Editing a minibinder against L-rhamnose mutarotase

The target was bacterial L-rhamnose mutarotase: METIALRMNLHPGQAAEYKRRHDEIWPELAYVLKQAGVSDYSIFLDEETHHLFAVLKRSENHGMDDIPENEVVRRWWDFMADIMETNADNSPVEIPLTKVFHLP

The starting minibinder was: NRRKATPAEEALKPETIAEQKENLLRASDDALEFNAANLRELLPIYRRAAARGEDRFAEMMVKFFEAMLEFLEELMEERRRERQ

Predicted complex (target, then binder):
């Protein structure tokens, strides 16, 4: 198991809508993430900068490298693209974060 | 030959299905309708992949989609009756 983190960027004024869409997360998306070995997935918003910080655990044999080709994931990206910064293919702009401390 | 459940097999366990059903009970009517429409579009794609016979993932996705869609249709019908 490893913990990873990344930053994404929400459009200003979209905090409540972002939360609402995730409160109603598609069951099939939750299934795909769990099947890929993802757990303890939390997303935090810095309301001053509109940065989203995702923190998650993934198993050693995780399938996250295959996620970008998954049809459920691509539909979720299309669904979310109007309220956050995305690449040309609607994938979220993601900045990997460096782990600098862990207290067991 | 390993006997431990894979992540995909864990996702099909009854307790995981029940958790997803509980989440849907709190969803808005619009979210239920959107999700059902999405599942109806996805199901034939994954059924064709599963029919080719070498895609265990597609087979499990079909089972999950069928279970969720059946539940969604029942829940939406129940909500319609409550509005009448």
């Amino acid at each position: 198991m490893e913990t990873i983190a990344l930053r994404m960027n929400l459009h200003p004024g979209q905090a409540a809508e972002y939360k609402r869409r995730h409160d109603e997360i598609w069951p099939e998306l939750a299934y795909v993430l769990k099947q890929a070995g993802v757990s303890d997935y939390s997303i935090f918003l810095d309301e001053e900068t509109h940065h989203l910080f995702a923190v998650l655990k993934r198993s050693e044999n995780h399938g996250m490298d295959d996620i970008p080709e998954n049809e459920v994931v691509r539909r979720w990206w299309d669904f979310m693209a109007d309220i956050m910064e995305t690449n040309a293919d609607n994938s979220p702009v993601e900045i990997p974060l460096t782990k600098v401390f862990h207290l067991p | 030959n390993r006997r431990k459940a894979t992540p995909a097999e864990e996702a099909l366990k009854p307790e995981t299905i029940a958790e997803q059903k509980e989440n849907l009970l709190r969803a808005s009517d619009d979210a239920l309708e959107f999700n059902a429409a999405n599942l109806r579009e996805l199901l034939p794609i994954y059924r064709r992949a599963a029919a080719r016979g070498e895609d265990r993932f597609a087979e499990m996705m079909v089972k999950f989609f069928e279970a969720m869609l059946e539940f969604l249709e029942e829940l939406m019908e129940e909500r319609r009756r409550e509005r009448q």

All structures and binding outcomes here were predicted computationally, and none was measured.

The first step changed asparagine 35 to histidine in the binder's second helix, where it grazed the target's Trp26, Pro27 and Glu28. This binder was predicted to bind more weakly than the starting design, which remained the incumbent. It had no reliable placement on the target, so the cause was unclear.

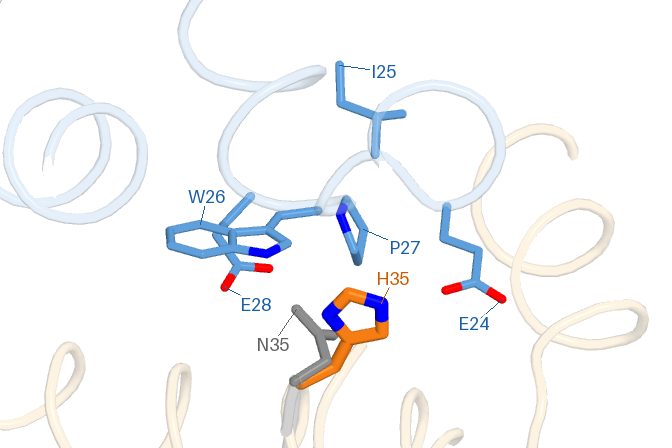
Asparagine 35 (gray) to histidine (orange), with target residues Glu24 through Glu28 in blue. Each close-up shows one of several predicted models, with close polar atoms joined by dashes; the text follows the consensus of the predictions, so the two can differ.

Next came glutamine 20 to methionine, at a first-helix position resting on the target's Pro27. Predicted binding improved, and the variant became the incumbent. Met20 lay against target Ala30, Tyr31 and Lys34. A flexible, nonpolar side chain probably suited that patch, even though the binder's Asn38 lost its hydrogen bonds to target Glu28 and Arg75.

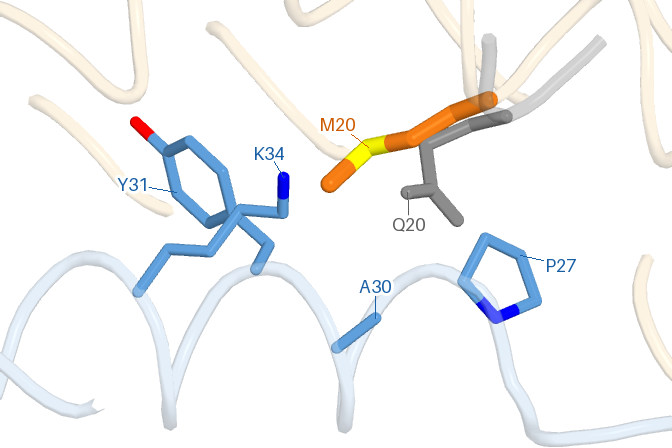
Glutamine 20 to methionine, with target Pro27, Ala30, Tyr31 and Lys34.

Phenylalanine 34 to aspartate and asparagine 38 to isoleucine came together in the second helix. Phe34 had leaned on target Trp26 and Phe79, while Asn38 skimmed Trp26, Glu28 and Arg75. The pair made for a far worse predicted binder, with no dependable pose. A charge facing aromatic rings may have been costly, but neither edit was tested alone.

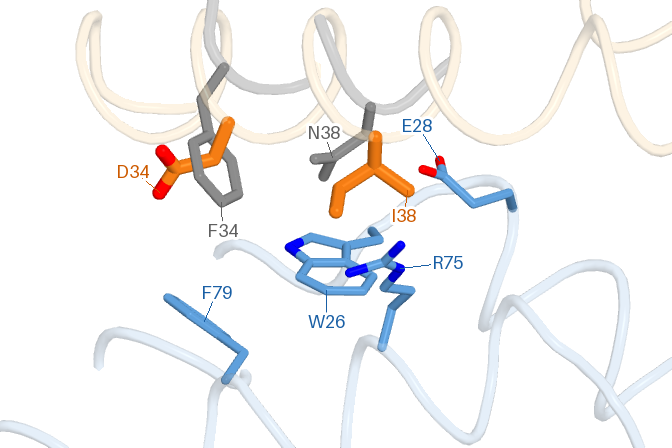
Phenylalanine 34 to aspartate and asparagine 38 to isoleucine, with target Trp26, Glu28, Arg75 and Phe79.

Asparagine 35 to histidine returned, with Asn35 now resting against target Pro27. This binder was expected to bind more weakly than the incumbent. Again it could not be placed reliably, perhaps because the site had little room for a ring.

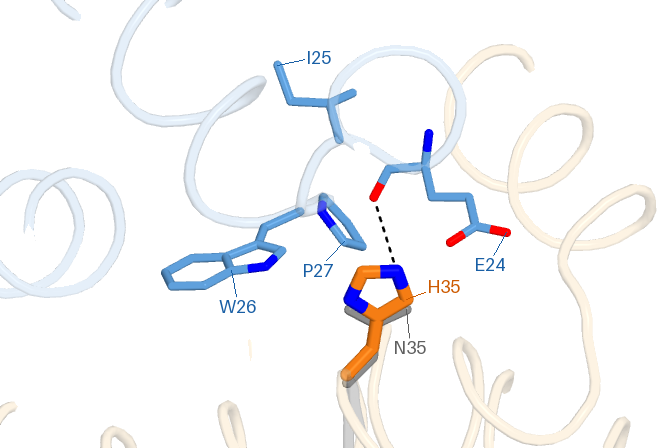
Asparagine 35 to histidine, with target Glu24 through Pro27.

Tyrosine 46 to arginine altered a second-helix residue that brushed the target's Asn70, Glu71 and Val72. Computed binding was severely impaired, and no convincing pose emerged. The tyrosine's light contacts did not explain so large a loss.

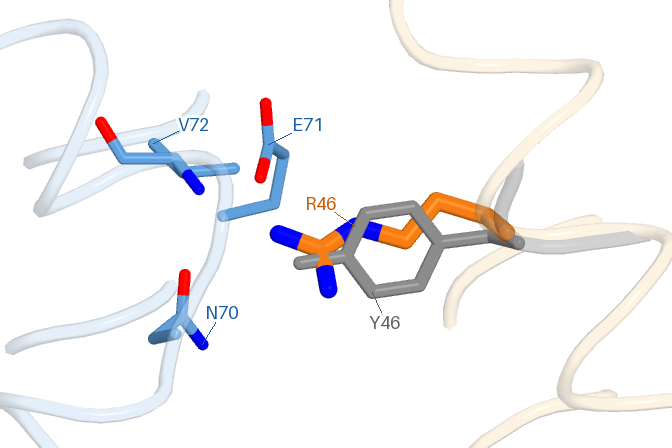
Tyrosine 46 to arginine, laid onto the earlier design's pose, with target Asn70, Glu71 and Val72.

In the third helix, phenylalanine 64 to tryptophan enlarged a ring seated against target Pro27, Glu28 and Tyr31. The edit made for a much worse binder in the prediction. Its placement was uncertain, and the bulkier ring may have fitted poorly there.

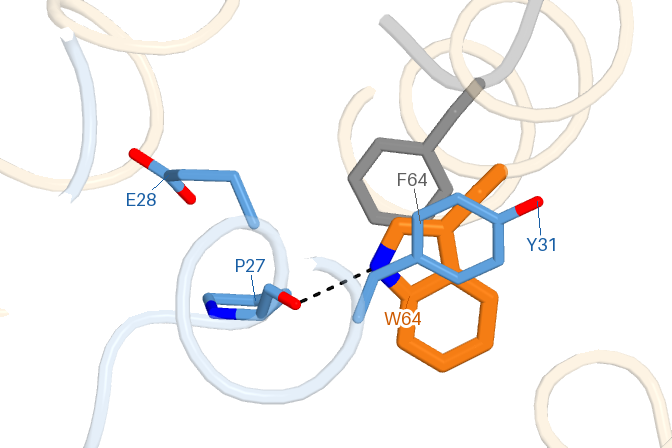
Phenylalanine 64 to tryptophan, with target Pro27, Glu28 and Tyr31.

The next step combined phenylalanine 34 to methionine with phenylalanine 57 to glutamine. Phe34 had contacted target Trp26 and Phe79, and Phe57, in the third helix, target Gln35. This binder was predicted to bind more strongly, and both edits were carried forward. Met34 kept only the Phe79 contact, while Gln57 stayed against Gln35 and added a hydrogen bond to it. Pairing the amides plausibly helped, though the edits' effects could not be separated.

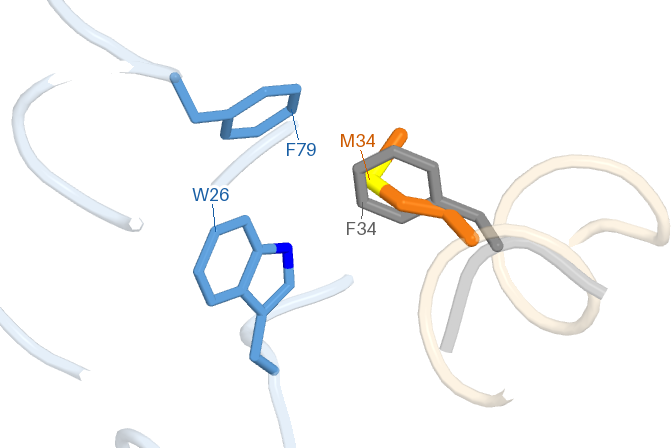
Phenylalanine 34 to methionine, with target Trp26 and Phe79.

Glutamate 41 to aspartate shortened a second-helix side chain that formed a salt bridge with target Arg75. Modelled binding was about unchanged, and the incumbent stayed. The bridge survived, although the binder's Leu42 lost contact with target Glu28. Charge seemed to matter more than length.

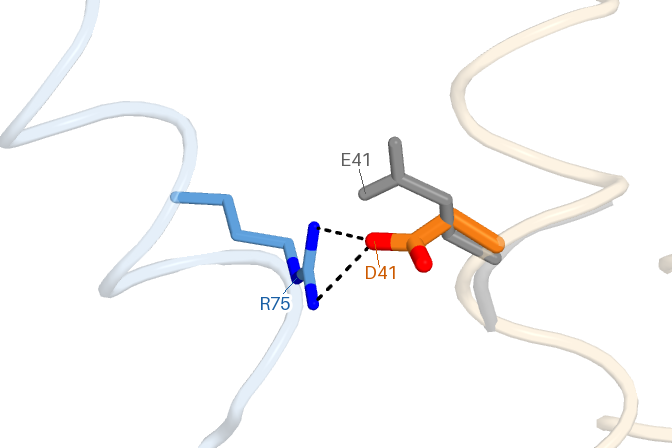
Glutamate 41 to aspartate, with target Arg75.

Serine 28 to asparagine changed a binder loop residue that held target Glu24 through hydrogen bonds, including a backbone one. It made for a worse predicted binder. Asn28 had no lasting target contact, suggesting that the larger amide could not reproduce serine's geometry.

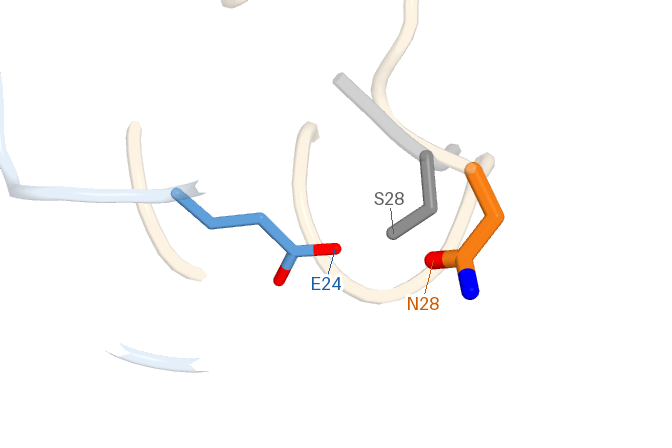
Serine 28 to asparagine, with target Glu24.

Leucine 24 to tryptophan was paired with isoleucine 45 to tryptophan. Leu24, in the first helix, had rested on target Pro27, while Ile45, in the second, only just reached target Arg75. This binder was computed to bind far more weakly, and it lacked a trustworthy pose. Either large ring might have crowded the interface.

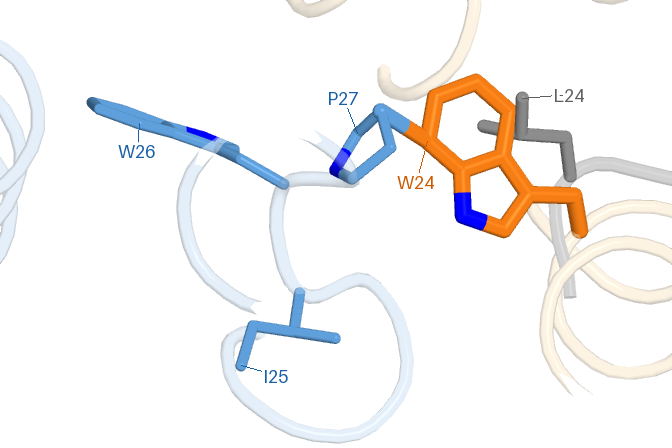
Leucine 24 to tryptophan, with target Ile25, Trp26 and Pro27.

Glutamate 41 to arginine reversed the charge on the binder's side of the salt bridge with target Arg75. Predicted binding fell sharply, with no reliable placement. Repulsion between the arginines was the likely cause, consistent with aspartate having been tolerated here.

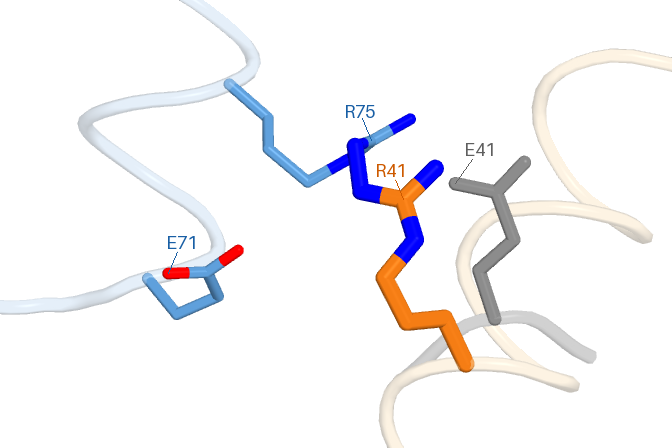
Glutamate 41 to arginine, with target Glu71 and Arg75.

Phenylalanine 65 to leucine replaced a third-helix ring that lay against target Glu28. It made for a far better predicted binder, which became the incumbent. Leu65 scarcely reached Glu28, so new contacts did not explain the gain. The smaller side chain may have eased crowding beside the glutamate or let the binder's helices settle together.

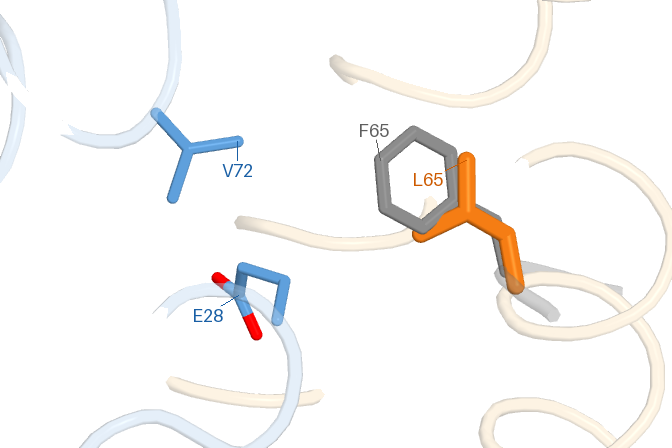
Phenylalanine 65 to leucine, with target Glu28 and Val72.

Alanine 27 to lysine lengthened a binder loop residue with no regular target contact. This binder was expected to bind more weakly than the incumbent. Lys27 touched target Glu24 and hydrogen-bonded to the backbone of Ile25, but the binder's Ser28 lost a hydrogen bond to Glu24, and its Met34 left target Phe79. The new contacts apparently did not repay the disruption.

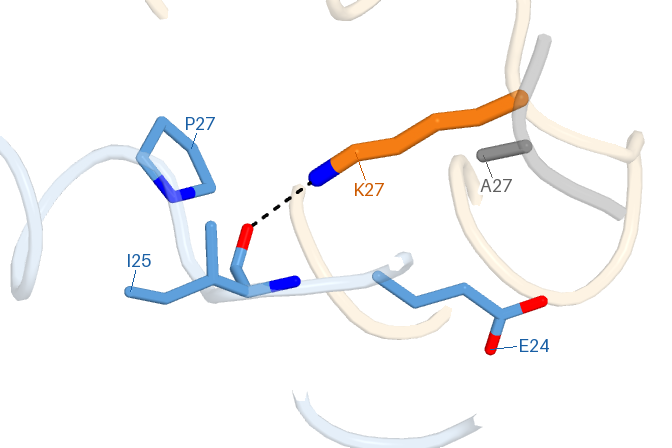
Alanine 27 to lysine, with target Glu24, Ile25 and Pro27.

Glutamate 41 to aspartate was tried on the newer incumbent, where Glu41 still paired with target Arg75. Computed binding was essentially unchanged, and the edit was not kept. The salt bridge persisted, which probably mattered more than the contacts lost by the binder's Ala11, Leu12 and Ser28.

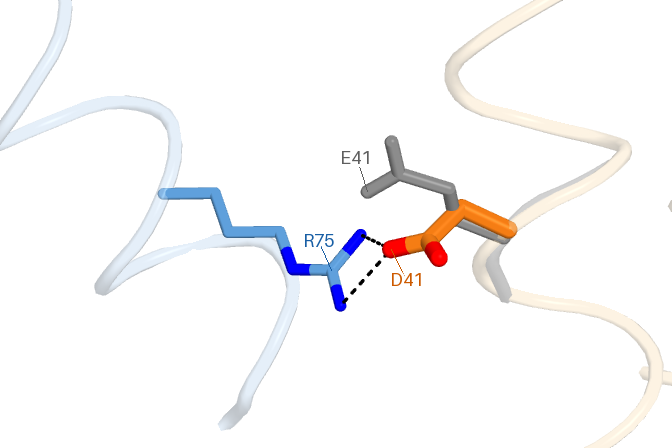
Glutamate 41 to aspartate, with target Arg75.

Leucine 39 to lysine put a positive charge at a second-helix position packed against target Glu28. The result was a far worse predicted binder with no credible pose. Opposite charges can attract, but leucine's nonpolar packing may have been worth more, and burying a lysine carries the cost of stripping away its water.

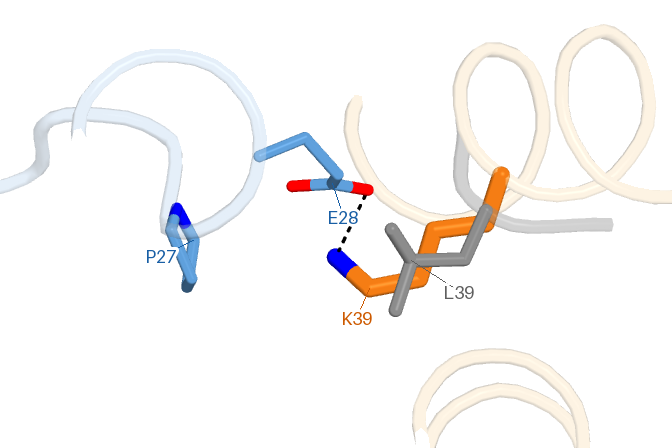
Leucine 39 to lysine, with target Pro27 and Glu28.

Alanine 11 to arginine changed a first-helix residue nestled against target Tyr31, Lys34 and Gln35. This binder was predicted to bind about as strongly as the incumbent, which stayed. Arg11 made no steady target contact, and the binder's Pro7 and Ser28 lost interactions too, suggesting that these were dispensable.

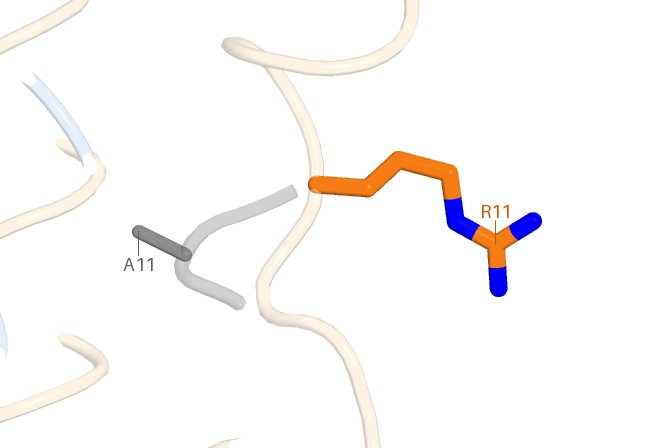
Alanine 11 to arginine, with the old binder laid onto the new pose and no target residue near enough to draw.

Phenylalanine 64 to tryptophan came up again, now beside Leu65, with Phe64 still on target Pro27, Glu28 and Tyr31. Modelled binding was impaired. Trp64 kept those partners, but the binder's Leu24 came off target Pro27, and its Ser28 and Ala31 lost interactions with target Glu24. The extra bulk probably nudged that part of the binder away.

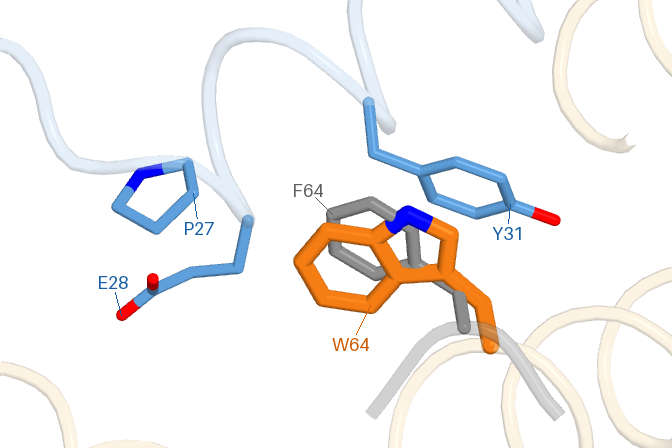
Phenylalanine 64 to tryptophan, with target Pro27, Glu28 and Tyr31.

Lysine 13 to leucine altered a first-helix residue without a consistent target contact. It made for a better predicted binder and was carried forward. Leu13 settled against target Tyr31, as did the binder's Thr16. Target Lys34 gained packing from the binder's Leu12 and a salt bridge with its Glu19, while binder Pro7 and Ala11 lost contacts. A nonpolar partner for the tyrosine ring seemed to reseat the helix.

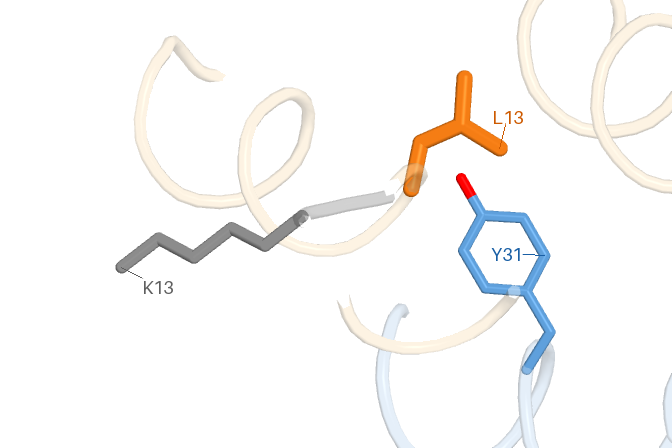
Lysine 13 to leucine, with target Tyr31 and the old binder laid onto the new pose.

Arginine 3 to serine came with methionine 20 to phenylalanine. Arg3, in the binder's opening loop, had no stable target contact, while Met20 now lay on target Pro27 and Ala30. This binder was computed to bind more weakly. Ser3 found no partner and Phe20 kept methionine's, but the binder's Thr16 lost target Lys34. The rigid ring may have shifted the helix, though neither edit was isolated.

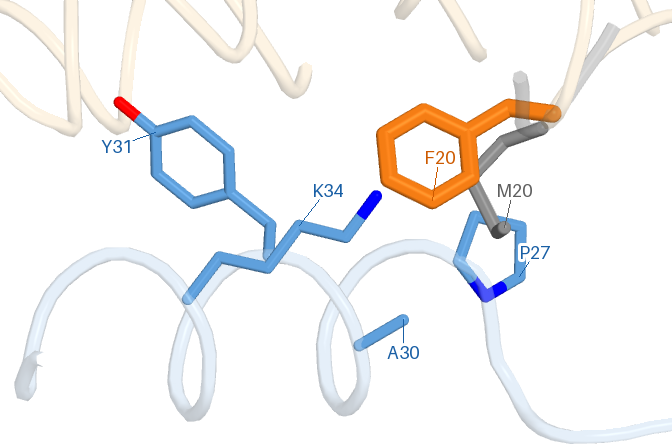
Methionine 20 to phenylalanine, with target Pro27, Ala30, Tyr31 and Lys34.

The best design carried Leu13, Met20, Met34, Gln57 and Leu65. It had a confidently modelled interface and was predicted to bind far better than the start.

Its sequence was: NRRKATPAEEALLPETIAEMKENLLRASDDALEMNAANLRELLPIYRRAAARGEDRQAEMMVKFLEAMLEFLEELMEERRRERQ

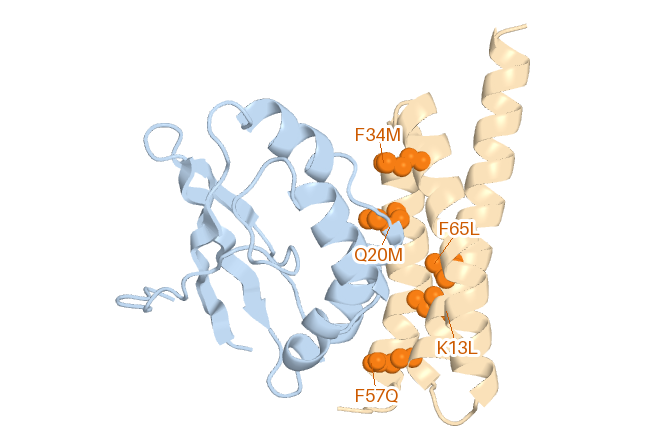
The final complex, with the target pale blue, the binder pale orange and side chains that differ from the start as orange spheres.

The predictions favored a largely nonpolar binder face over the target's helix from Pro27 to Lys34. The binder's Met20, Leu24, Phe64 and Met68 covered target Pro27, and its Leu13, Thr16, Met61 and Phe64 met target Tyr31. Binder Leu39 and Leu42 lay against target Glu28, while Leu42, Ile45 and Tyr46 reached the target helix bearing Glu71, Val72 and Arg75. Acidic side chains suited the target's positive charges, with binder Glu19 pairing with Lys34, and either glutamate or aspartate at position 41 with Arg75.

On the binder, the predictions also preferred moderate size: leucine over phenylalanine at 65, phenylalanine over tryptophan at 64, asparagine over histidine at 35 and serine over asparagine at 28. They argued against lysine at 27 or 39 and arginine at 41 or 46, even with a target glutamate nearby.